Substitutions in a nanobody modelled against a DUF2267 domain-containing protein

The target was a DUF2267 domain-containing protein from Candidatus Dojkabacteria bacterium.

Target sequence: MTDNSLKQQSPQDNRAAQLREDLQQKIVDIITHKLESGEMTEERAKSIAKMTLAKLPEGISYNELMKVVPTIDHEFEELHNAVLPIVVDYQQKIESQIQSKVSELMKQRKYADALILAKQAIEFESKLRPDKSKPSHNE

Starting nanobody, numbered sequentially along the chain: EVQLVESGGGLVQPGGSLRLSCVGSGRTFRIASMGWYRQAPGQEPEFLARITMFGDIKYADSVKGRFTISRDLAKSTVYLQMDYLKPEDTAVYYCNAEGLFGKGSAWGQGTQVTVSS

Predicted complex (target, then binder):
């Protein structure tokens, strides 16, 4: 990873830290709204809070964060709208970076390298976005 | 946003009891961690008690067994029951709210407790 937009520079400028903070705020907003409306029990809210504390520790790296974020709404569908934009944005950024790297390798006539990268991207995308209408992909 | 107002302080004799109240406002009170601190003149602030949104309670050793924290979510209020008060308990007592995941922090203006004969 050599793109400055994905590189951690300092704790205060850390993209992962900001994303974690934003996600936590969205989760608080969801819990608060649903508790006030009666759509959520206090036991459910406690479960979501405990899961969030366990999965989003302070100082989490960007790579670890992106592994965890897609799993947050698996047991807690209430969080889907907080999770989905992050996953989609991440997928789009990775796809864009790969397309740029493949294009550059093609310009350099490094066709075998470009093909390997494109294949790896397809495999990565499948793992990051399992079919939403089906159970988790079997290993 | 949470705003906090303490009340219930005053003058009490040694061995007496006093109940402090902290009324909170704002939508996040139900998921806030609520705590009590005190500060005597010229001293560092001292943690006393905290109750989390999960209902977990922690006391400082200095007040364990004499102070009891509780809350009434319907009234948006947290209480500190103080029993067997000693002159060394004389201080300004502050209520604190800390939002879930550290999202926001609020302090009351404090209420004076004076334990003197």
């Amino acid at each position: 990873m050599t793109d400055n937009s994905l590189k951690q520079q300092s704790p205060q400028d850390n993209r992962a830290a900001q994303l974690r903070e934003d996600l936590q705020q969205k989760i608080v907003d969801i819990i608060t709204h649903k508790l006030e409306s009666g759509e959520m029990t206090e036991e459910r809210a406690k479960s979501i809070a405990k899961m969030t504390l366990a999965k989003l520790p302070e100082g989490i790296s960007y790579n670890e964060l992106m592994k965890v974020v897609p799993t947050i709404d698996h047991e807690f569908e209430e969080l889907h709208n907080a999770v989905l934009p992050i996953v989609v944005d991440y997928q789009q950024k990775i796809e864009s970076q790969i397309q740029s790297k493949v294009s550059e390798l093609m310009k350099q006539r490094k066709y075998a390298d470009a093909l390997i990268l494109a294949k790896q991207a397809i495999e990565f995308e499948s793992k990051l976005r399992p079919d939403k209408s089906k159970p988790s992909h079997n290993e | 946003e949470v705003q906090l107002v303490e009340s219930g302080g005053g003058l009490v004799q040694p061995g007496g009891s006093l109940r402090l109240s902290c009324v909170g406002s704002g939508r996040t009170f139900r998921i806030a961690s609520m705590g009590w601190y005190r500060q005597a003149p010229g001293q560092e602030p001292e943690f006393l008690a905290r109750i989390t949104m999960f209902g977990d309670i922690k006391y400082a050793d200095s007040v364990k067994g004499r102070f009891t924290i509780s809350r009434d979510l319907a009234k948006s209020t947290v209480y500190l029951q103080m029993d067997y008060l000693k002159p060394e308990d004389t201080a300004v007592y502050y209520c604190n709210a800390e939002g879930l995941f550290g999202k926001g922090s609020a302090w009351g203006q404090g209420t004076q407790v004076t334990v003197s004969s």

All structures and outcomes below were predicted, not measured, and real binding may differ.

The first mutant was I31T + F101Y. In the starting design, the initial reference, CDR1 Ile31 grazed target Ile31, Thr32 and Leu35, while CDR3 Phe101 nestled among target Gln24, Ile27, Val28, Ala49, Thr52 and Leu53. The mutant underperformed in silico. It had no reliable pose, perhaps because both substitutions brought hydroxyls to largely nonpolar surfaces.

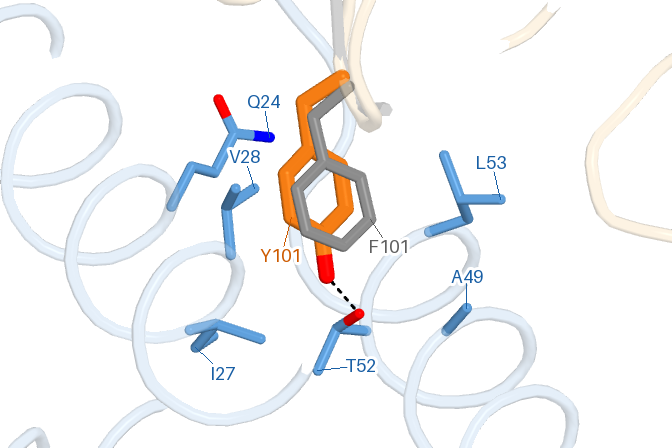
F101Y near target Ile27, Val28 and Leu53, with the old side chain gray, the new one orange and target residues blue. Dashes in these pictures mark polar contacts in a single prediction; some don't hold up in repeat predictions, and the text doesn't count them.

M53E + L100Y altered CDR2 Met53, which lay against target Ala49, and CDR3 Leu100, which touched target Val28 and Ala49. The modelled interface deteriorated sharply. The nanobody could not be placed with confidence; a charge or a bulky ring may have suited this hydrophobic patch poorly.

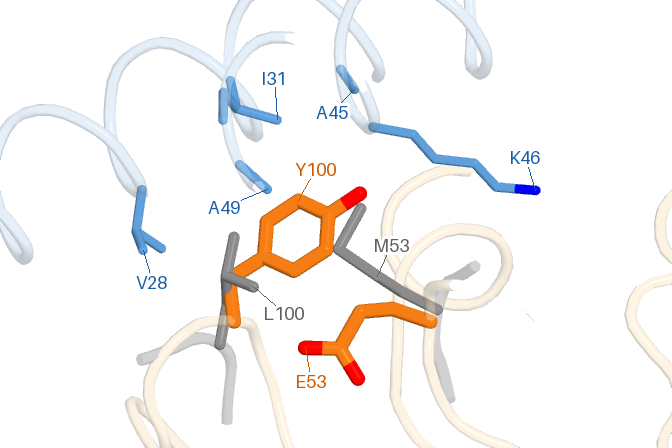
L100Y and M53E near target Val28, Lys46 and Ala49.

In F54V + K103R, the original CDR2 Phe54 rested on target Lys46, Lys50 and Leu53. CDR3 Lys103 touched target Glu21, Gln24 and Val28 and hydrogen-bonded to the Glu21 backbone. This pair underperformed badly in silico. Its pose was uncertain, and valine plausibly covered too little of the helix.

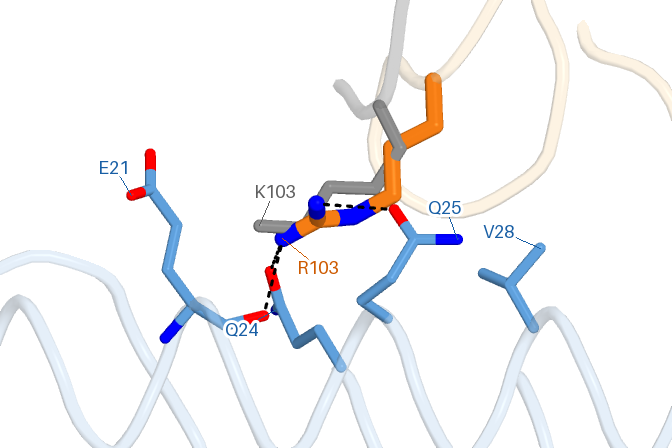
K103R beside target Glu21, Gln24 and Val28.

I31L + K103R combined a change at the light Ile31 contact near target Leu35 with replacement of the lysine beside target Glu21. A large deterioration of the modelled interface followed. No dependable contacts emerged. Both substitutions conserved chemical character, suggesting that shape mattered at one or both sites.

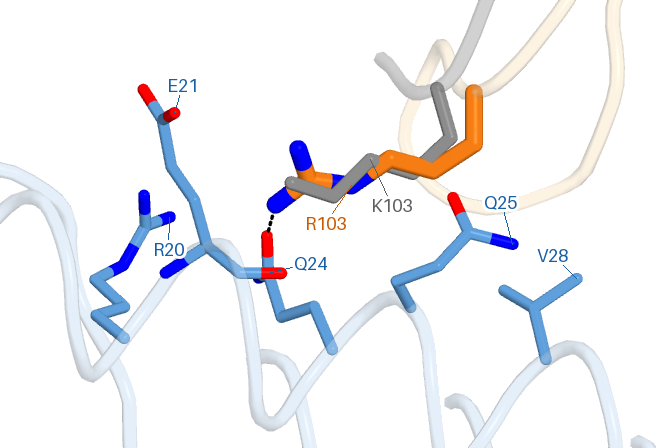
K103R with target Arg20, Glu21 and Gln24.

T28V + F101R replaced CDR1 Thr28, which leaned on target Thr32, and the phenylalanine beside target Ile27 and Leu53. In silico, the mutant underperformed by a wide margin. Its placement was unresolved, and burying arginine's charge among nonpolar side chains was a likely cost.

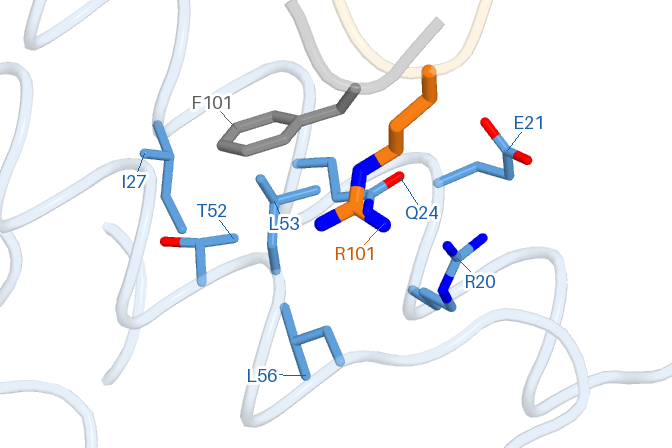
F101R overlaid on the reference pose, near target Gln24, Ile27 and Leu53.

R30Y + F54R exchanged CDR1 Arg30, salt-bridged to target Glu42, and the ring lying on target Lys46 and Lys50. The modelled interface deteriorated greatly. No convincing pose remained, possibly because an ion pair was lost and a positive charge was set beside two lysines.

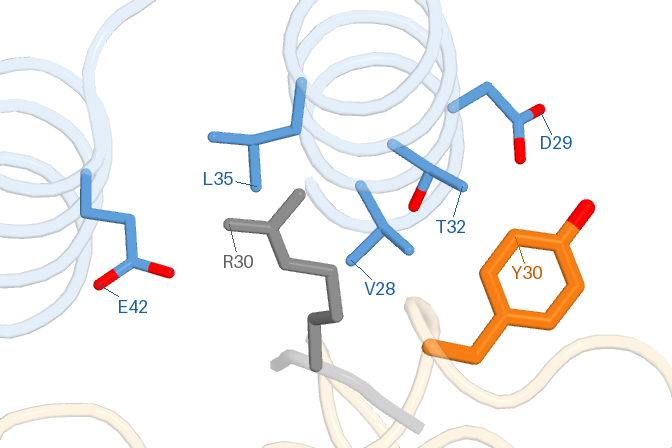
R30Y overlaid on the reference pose, near target Thr32, Leu35 and Glu42.

L100R + K103R changed the CDR3 residues contacting target Val28 and Ala49, and target Glu21, Gln24 and Val28, respectively. The mutant heavily underperformed the reference in silico. Its contacts could not be assigned, but Arg100 would have put a charge where leucine had offered nonpolar packing.

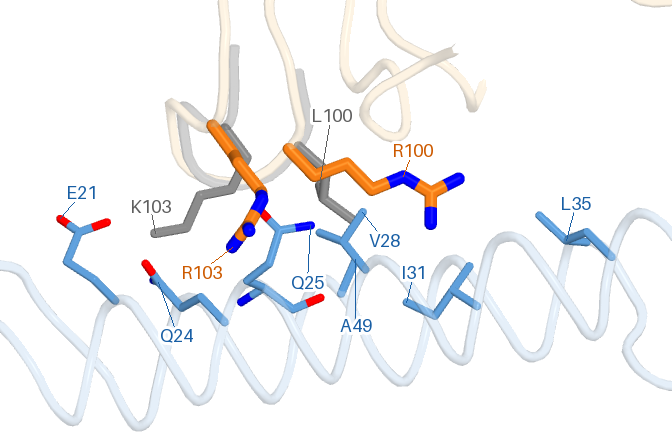
L100R and K103R overlaid on the reference pose, near target Glu21, Val28 and Ala49.

K103R + S105D substituted the lysine bonded to the target Glu21 backbone and CDR3 Ser105, which had no persistent target contact. The modelled interface deteriorated, leaving no trustworthy pose. Every mutant carrying Arg103 had now lost ground, which hinted that lysine fitted better, although K103R was never tested alone.

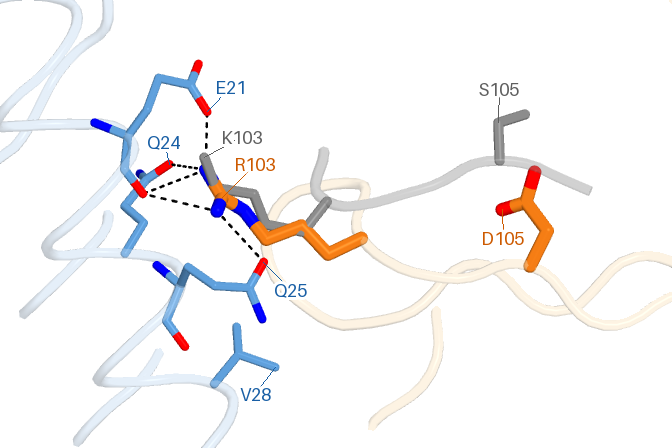
K103R and S105D with target Glu21, Gln24 and Gln25.

R30N + F101H replaced the salt-bridge partner of target Glu42 and the ring next to target Ile27, Val28 and Leu53. The result underperformed markedly in silico. Its binding mode was undefined; asparagine lacked arginine's charge, and the smaller, more polar histidine probably filled the hydrophobic site less well.

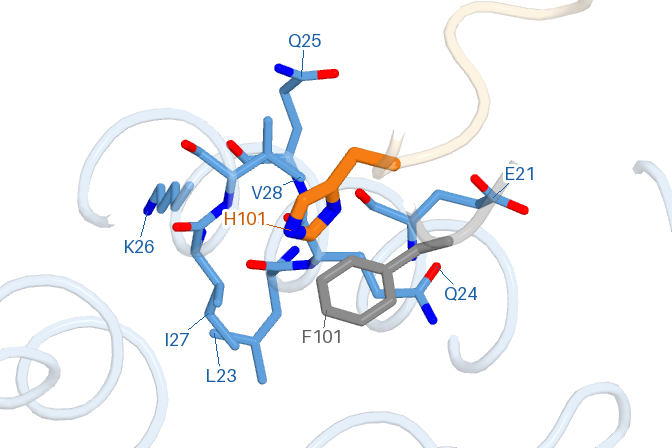
F101H overlaid on the reference pose, near target Gln24, Ile27 and Val28.

R30H + F101Y revisited the same Arg30 salt bridge and Phe101 packing site. Here the modelled interface deteriorated, and no firm pose was found. The short, mostly neutral histidine may have failed to pair with target Glu42, or the tyrosine hydroxyl may have been hard to accommodate.

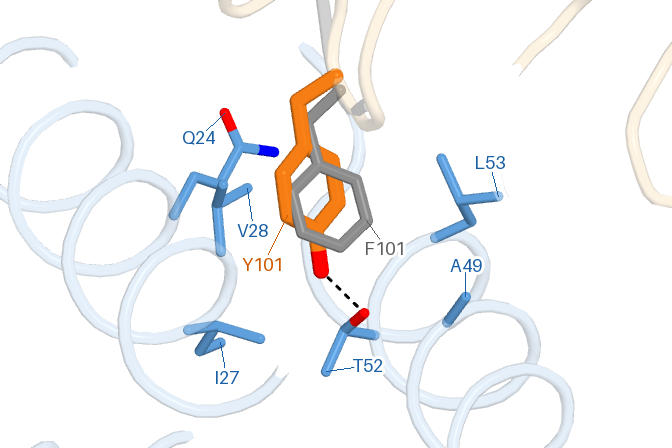
F101Y among target Gln24, Val28, Thr52 and Leu53.

G26R + F54Y changed CDR1 Gly26, which made no lasting contact, and the phenylalanine on target Lys46, Lys50 and Leu53. The mutant outperformed the starting design in silico and became the reference. Arg26 formed a salt bridge with target Glu36, and Tyr54 hydrogen-bonded to the target Lys46 backbone. The backbones of nanobody Arg27 and Thr28 also bonded to Glu36, and nanobody Ile31 settled against target Leu35, while Met53 left target Ala49. Either new polar anchor could have accounted for the gain.

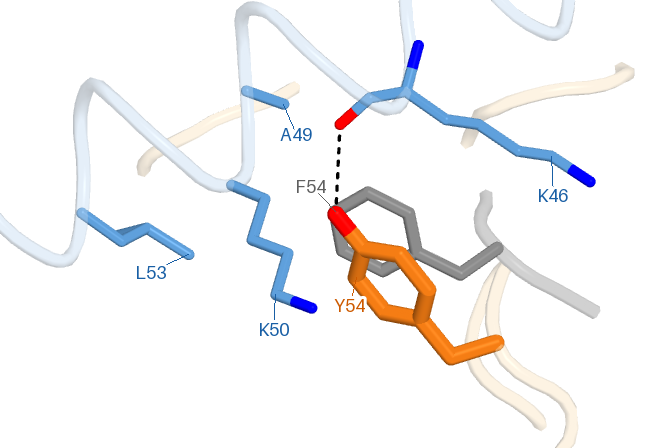
F54Y beside target Lys46, Ala49, Lys50 and Leu53.

T28I + L100I was made on this background, where Thr28 bonded through its backbone to target Glu36 and Leu100 touched target Ile31 and Ala49. The modelled interface improved, and both substitutions were carried into the reference. Ile28 kept the backbone bond and added packing against target Thr32, while Ile100 contacted target Val28. Isoleucine's branched, nonpolar shape may have matched this helix better at either position.

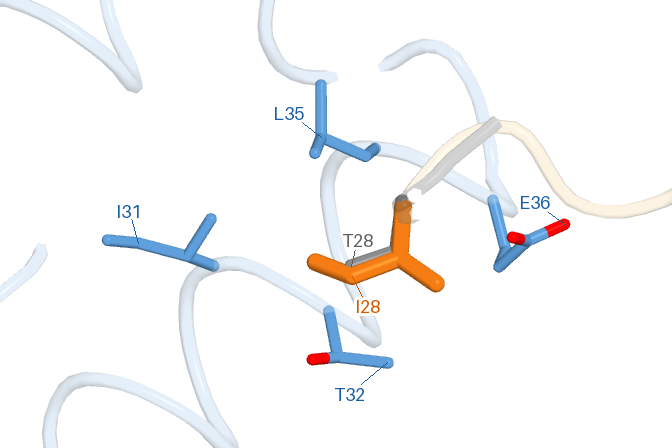
T28I near target Ile31, Thr32, Leu35 and Glu36.

R27M + I31L altered two CDR1 residues. Arg27 lay against target Leu35 and Glu36 and hydrogen-bonded to the Leu35 backbone, while Ile31 now touched target Leu35, Glu42 and Lys46. The mutant underperformed severely in silico and lacked a credible pose. Methionine could not supply arginine's side-chain hydrogen bond, and leucine's different branching may have disturbed the packing.

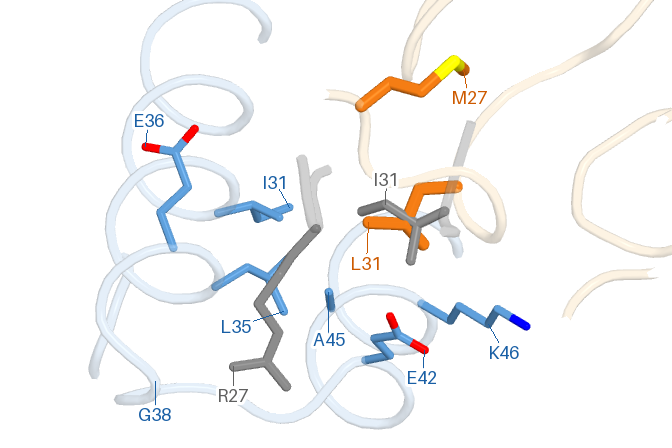
I31L and R27M near target Leu35, Glu36, Glu42 and Lys46.

A32L + M34V changed CDR1 Ala32 and Met34, neither of which steadily touched the target. This mutant outperformed the reference in silico and replaced it. The new residues made no regular contact either. Elsewhere, Ile28 reached target Leu35, Met53 regained target Ala49 and Tyr54 bonded to the target Lys50 backbone, while Lys103 lost target Val28. Direct contacts did not explain the result; the substitutions may have repositioned the loops from within.

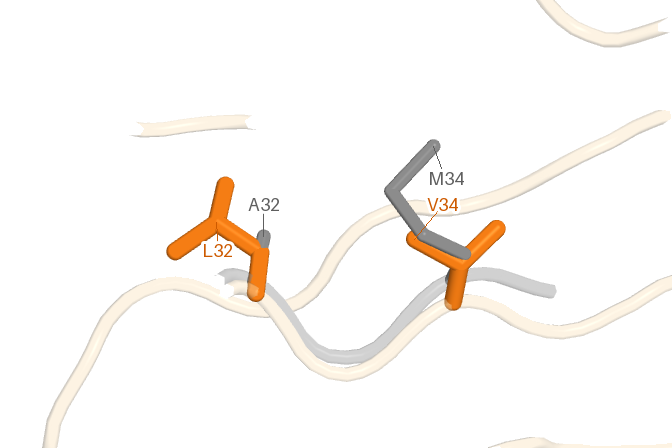
A32L and M34V, with no target residue close enough to be drawn.

R27H + Y54E replaced Arg27, which by now also formed a salt bridge with target Glu42, and Tyr54, which rested on target Lys46 and Lys50 and bonded to both backbones. The modelled interface deteriorated substantially, with no well-defined pose. Histidine probably could not reproduce arginine's network, and glutamate, though complementary in charge to the lysines, lacked tyrosine's ring and hydrogen-bond donor.

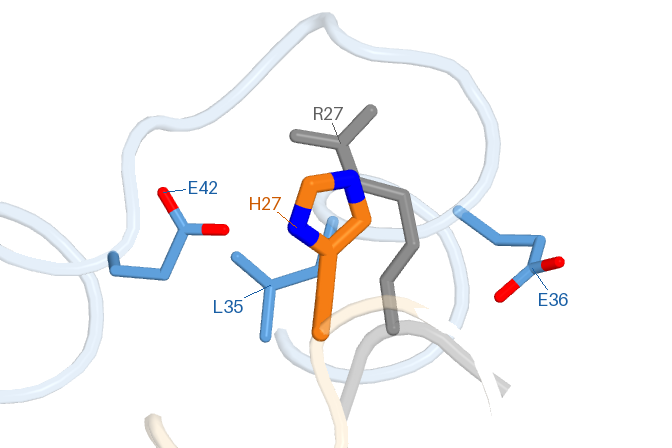
R27H overlaid on the reference pose, near target Leu35, Glu36 and Glu42.

I28L + Y54R substituted the isoleucine against target Thr32 and Leu35 and the tyrosine on target Lys46 and Lys50. In silico, the pair greatly underperformed the reference. The pose was unreliable; as before, Arg54 may have been repelled by the lysines, and the part played by Leu28 could not be separated.

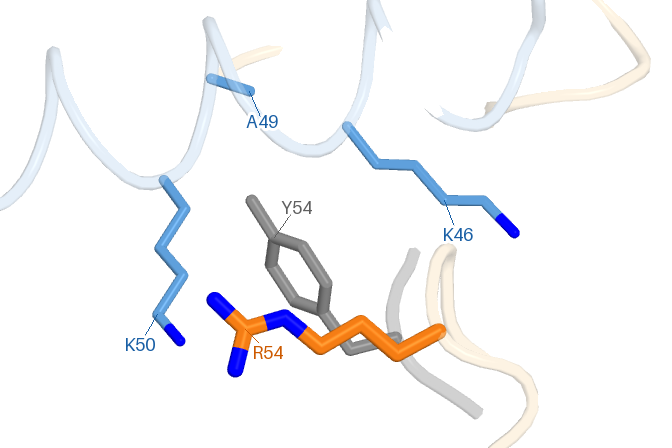
Y54R beside target Lys46, Ala49 and Lys50.

R30Y + Y54G altered the arginine paired with target Glu42 and the tyrosine bonded to target Lys46 and Lys50. The modelled interface deteriorated steeply. No secure placement was obtained, presumably because a salt bridge and an entire packing side chain disappeared together.

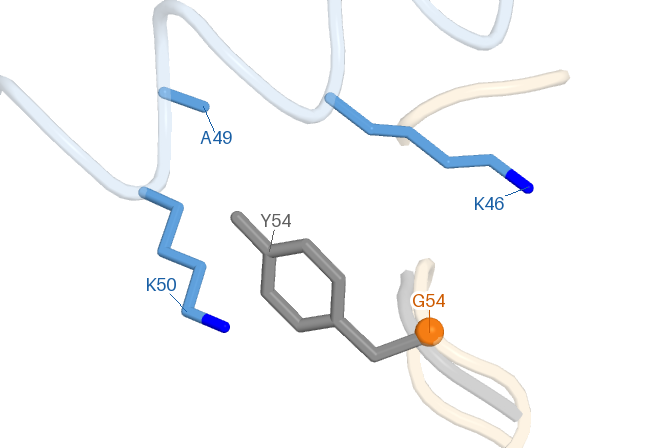
Y54G overlaid on the reference pose, near target Lys46, Ala49 and Lys50.

The best design overall carried G26R + T28I + A32L + M34V + F54Y + L100I. It far outperformed the starting nanobody in silico, although its interface was predicted with only moderate confidence.

Final sequence: EVQLVESGGGLVQPGGSLRLSCVGSRRIFRILSVGWYRQAPGQEPEFLARITMYGDIKYADSVKGRFTISRDLAKSTVYLQMDYLKPEDTAVYYCNAEGIFGKGSAWGQGTQVTVSS

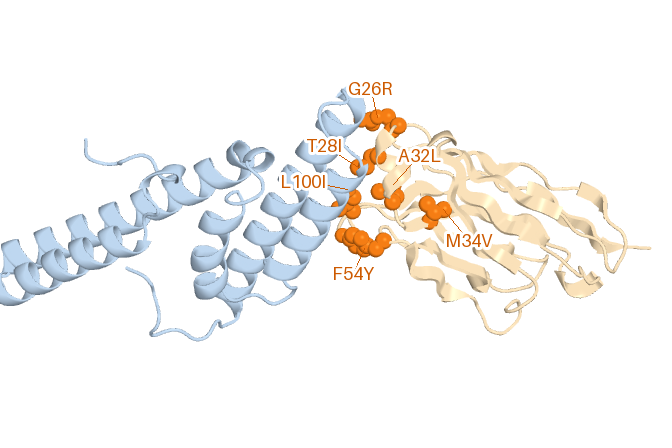
The final complex, with the target pale blue, the nanobody pale orange and side chains that differ from the start as orange spheres.

Overall, the predictions favored a nanobody with a nonpolar center and polar anchors around it. In the center, Phe101 filled the site around target Ile27, Val28, Ala49 and Leu53, Ile100 covered target Val28 and Ile31, and Met53 met target Lys46 and Ala49. Nanobody Ile28 and Ile31 flanked target Leu35. Around them, arginines at 26, 27 and 30 paired with target Glu36 and Glu42, and Lys103 with target Glu21. Position 54 was best served by tyrosine, which both lay along target Lys46 and Lys50 and bonded to their backbones. Leu32 and Val34 appeared to help indirectly.

The predictions disfavored charge at 53, 54, 100 or 101, small residues at 54, tyrosine at 100, more polar rings at 101 and loss of Arg27 or Arg30. Mutants with Leu28, Val28, Leu31, Thr31 or Arg103 in the nanobody also fared worse. Because substitutions were always made in pairs, each single-position preference remained an inference.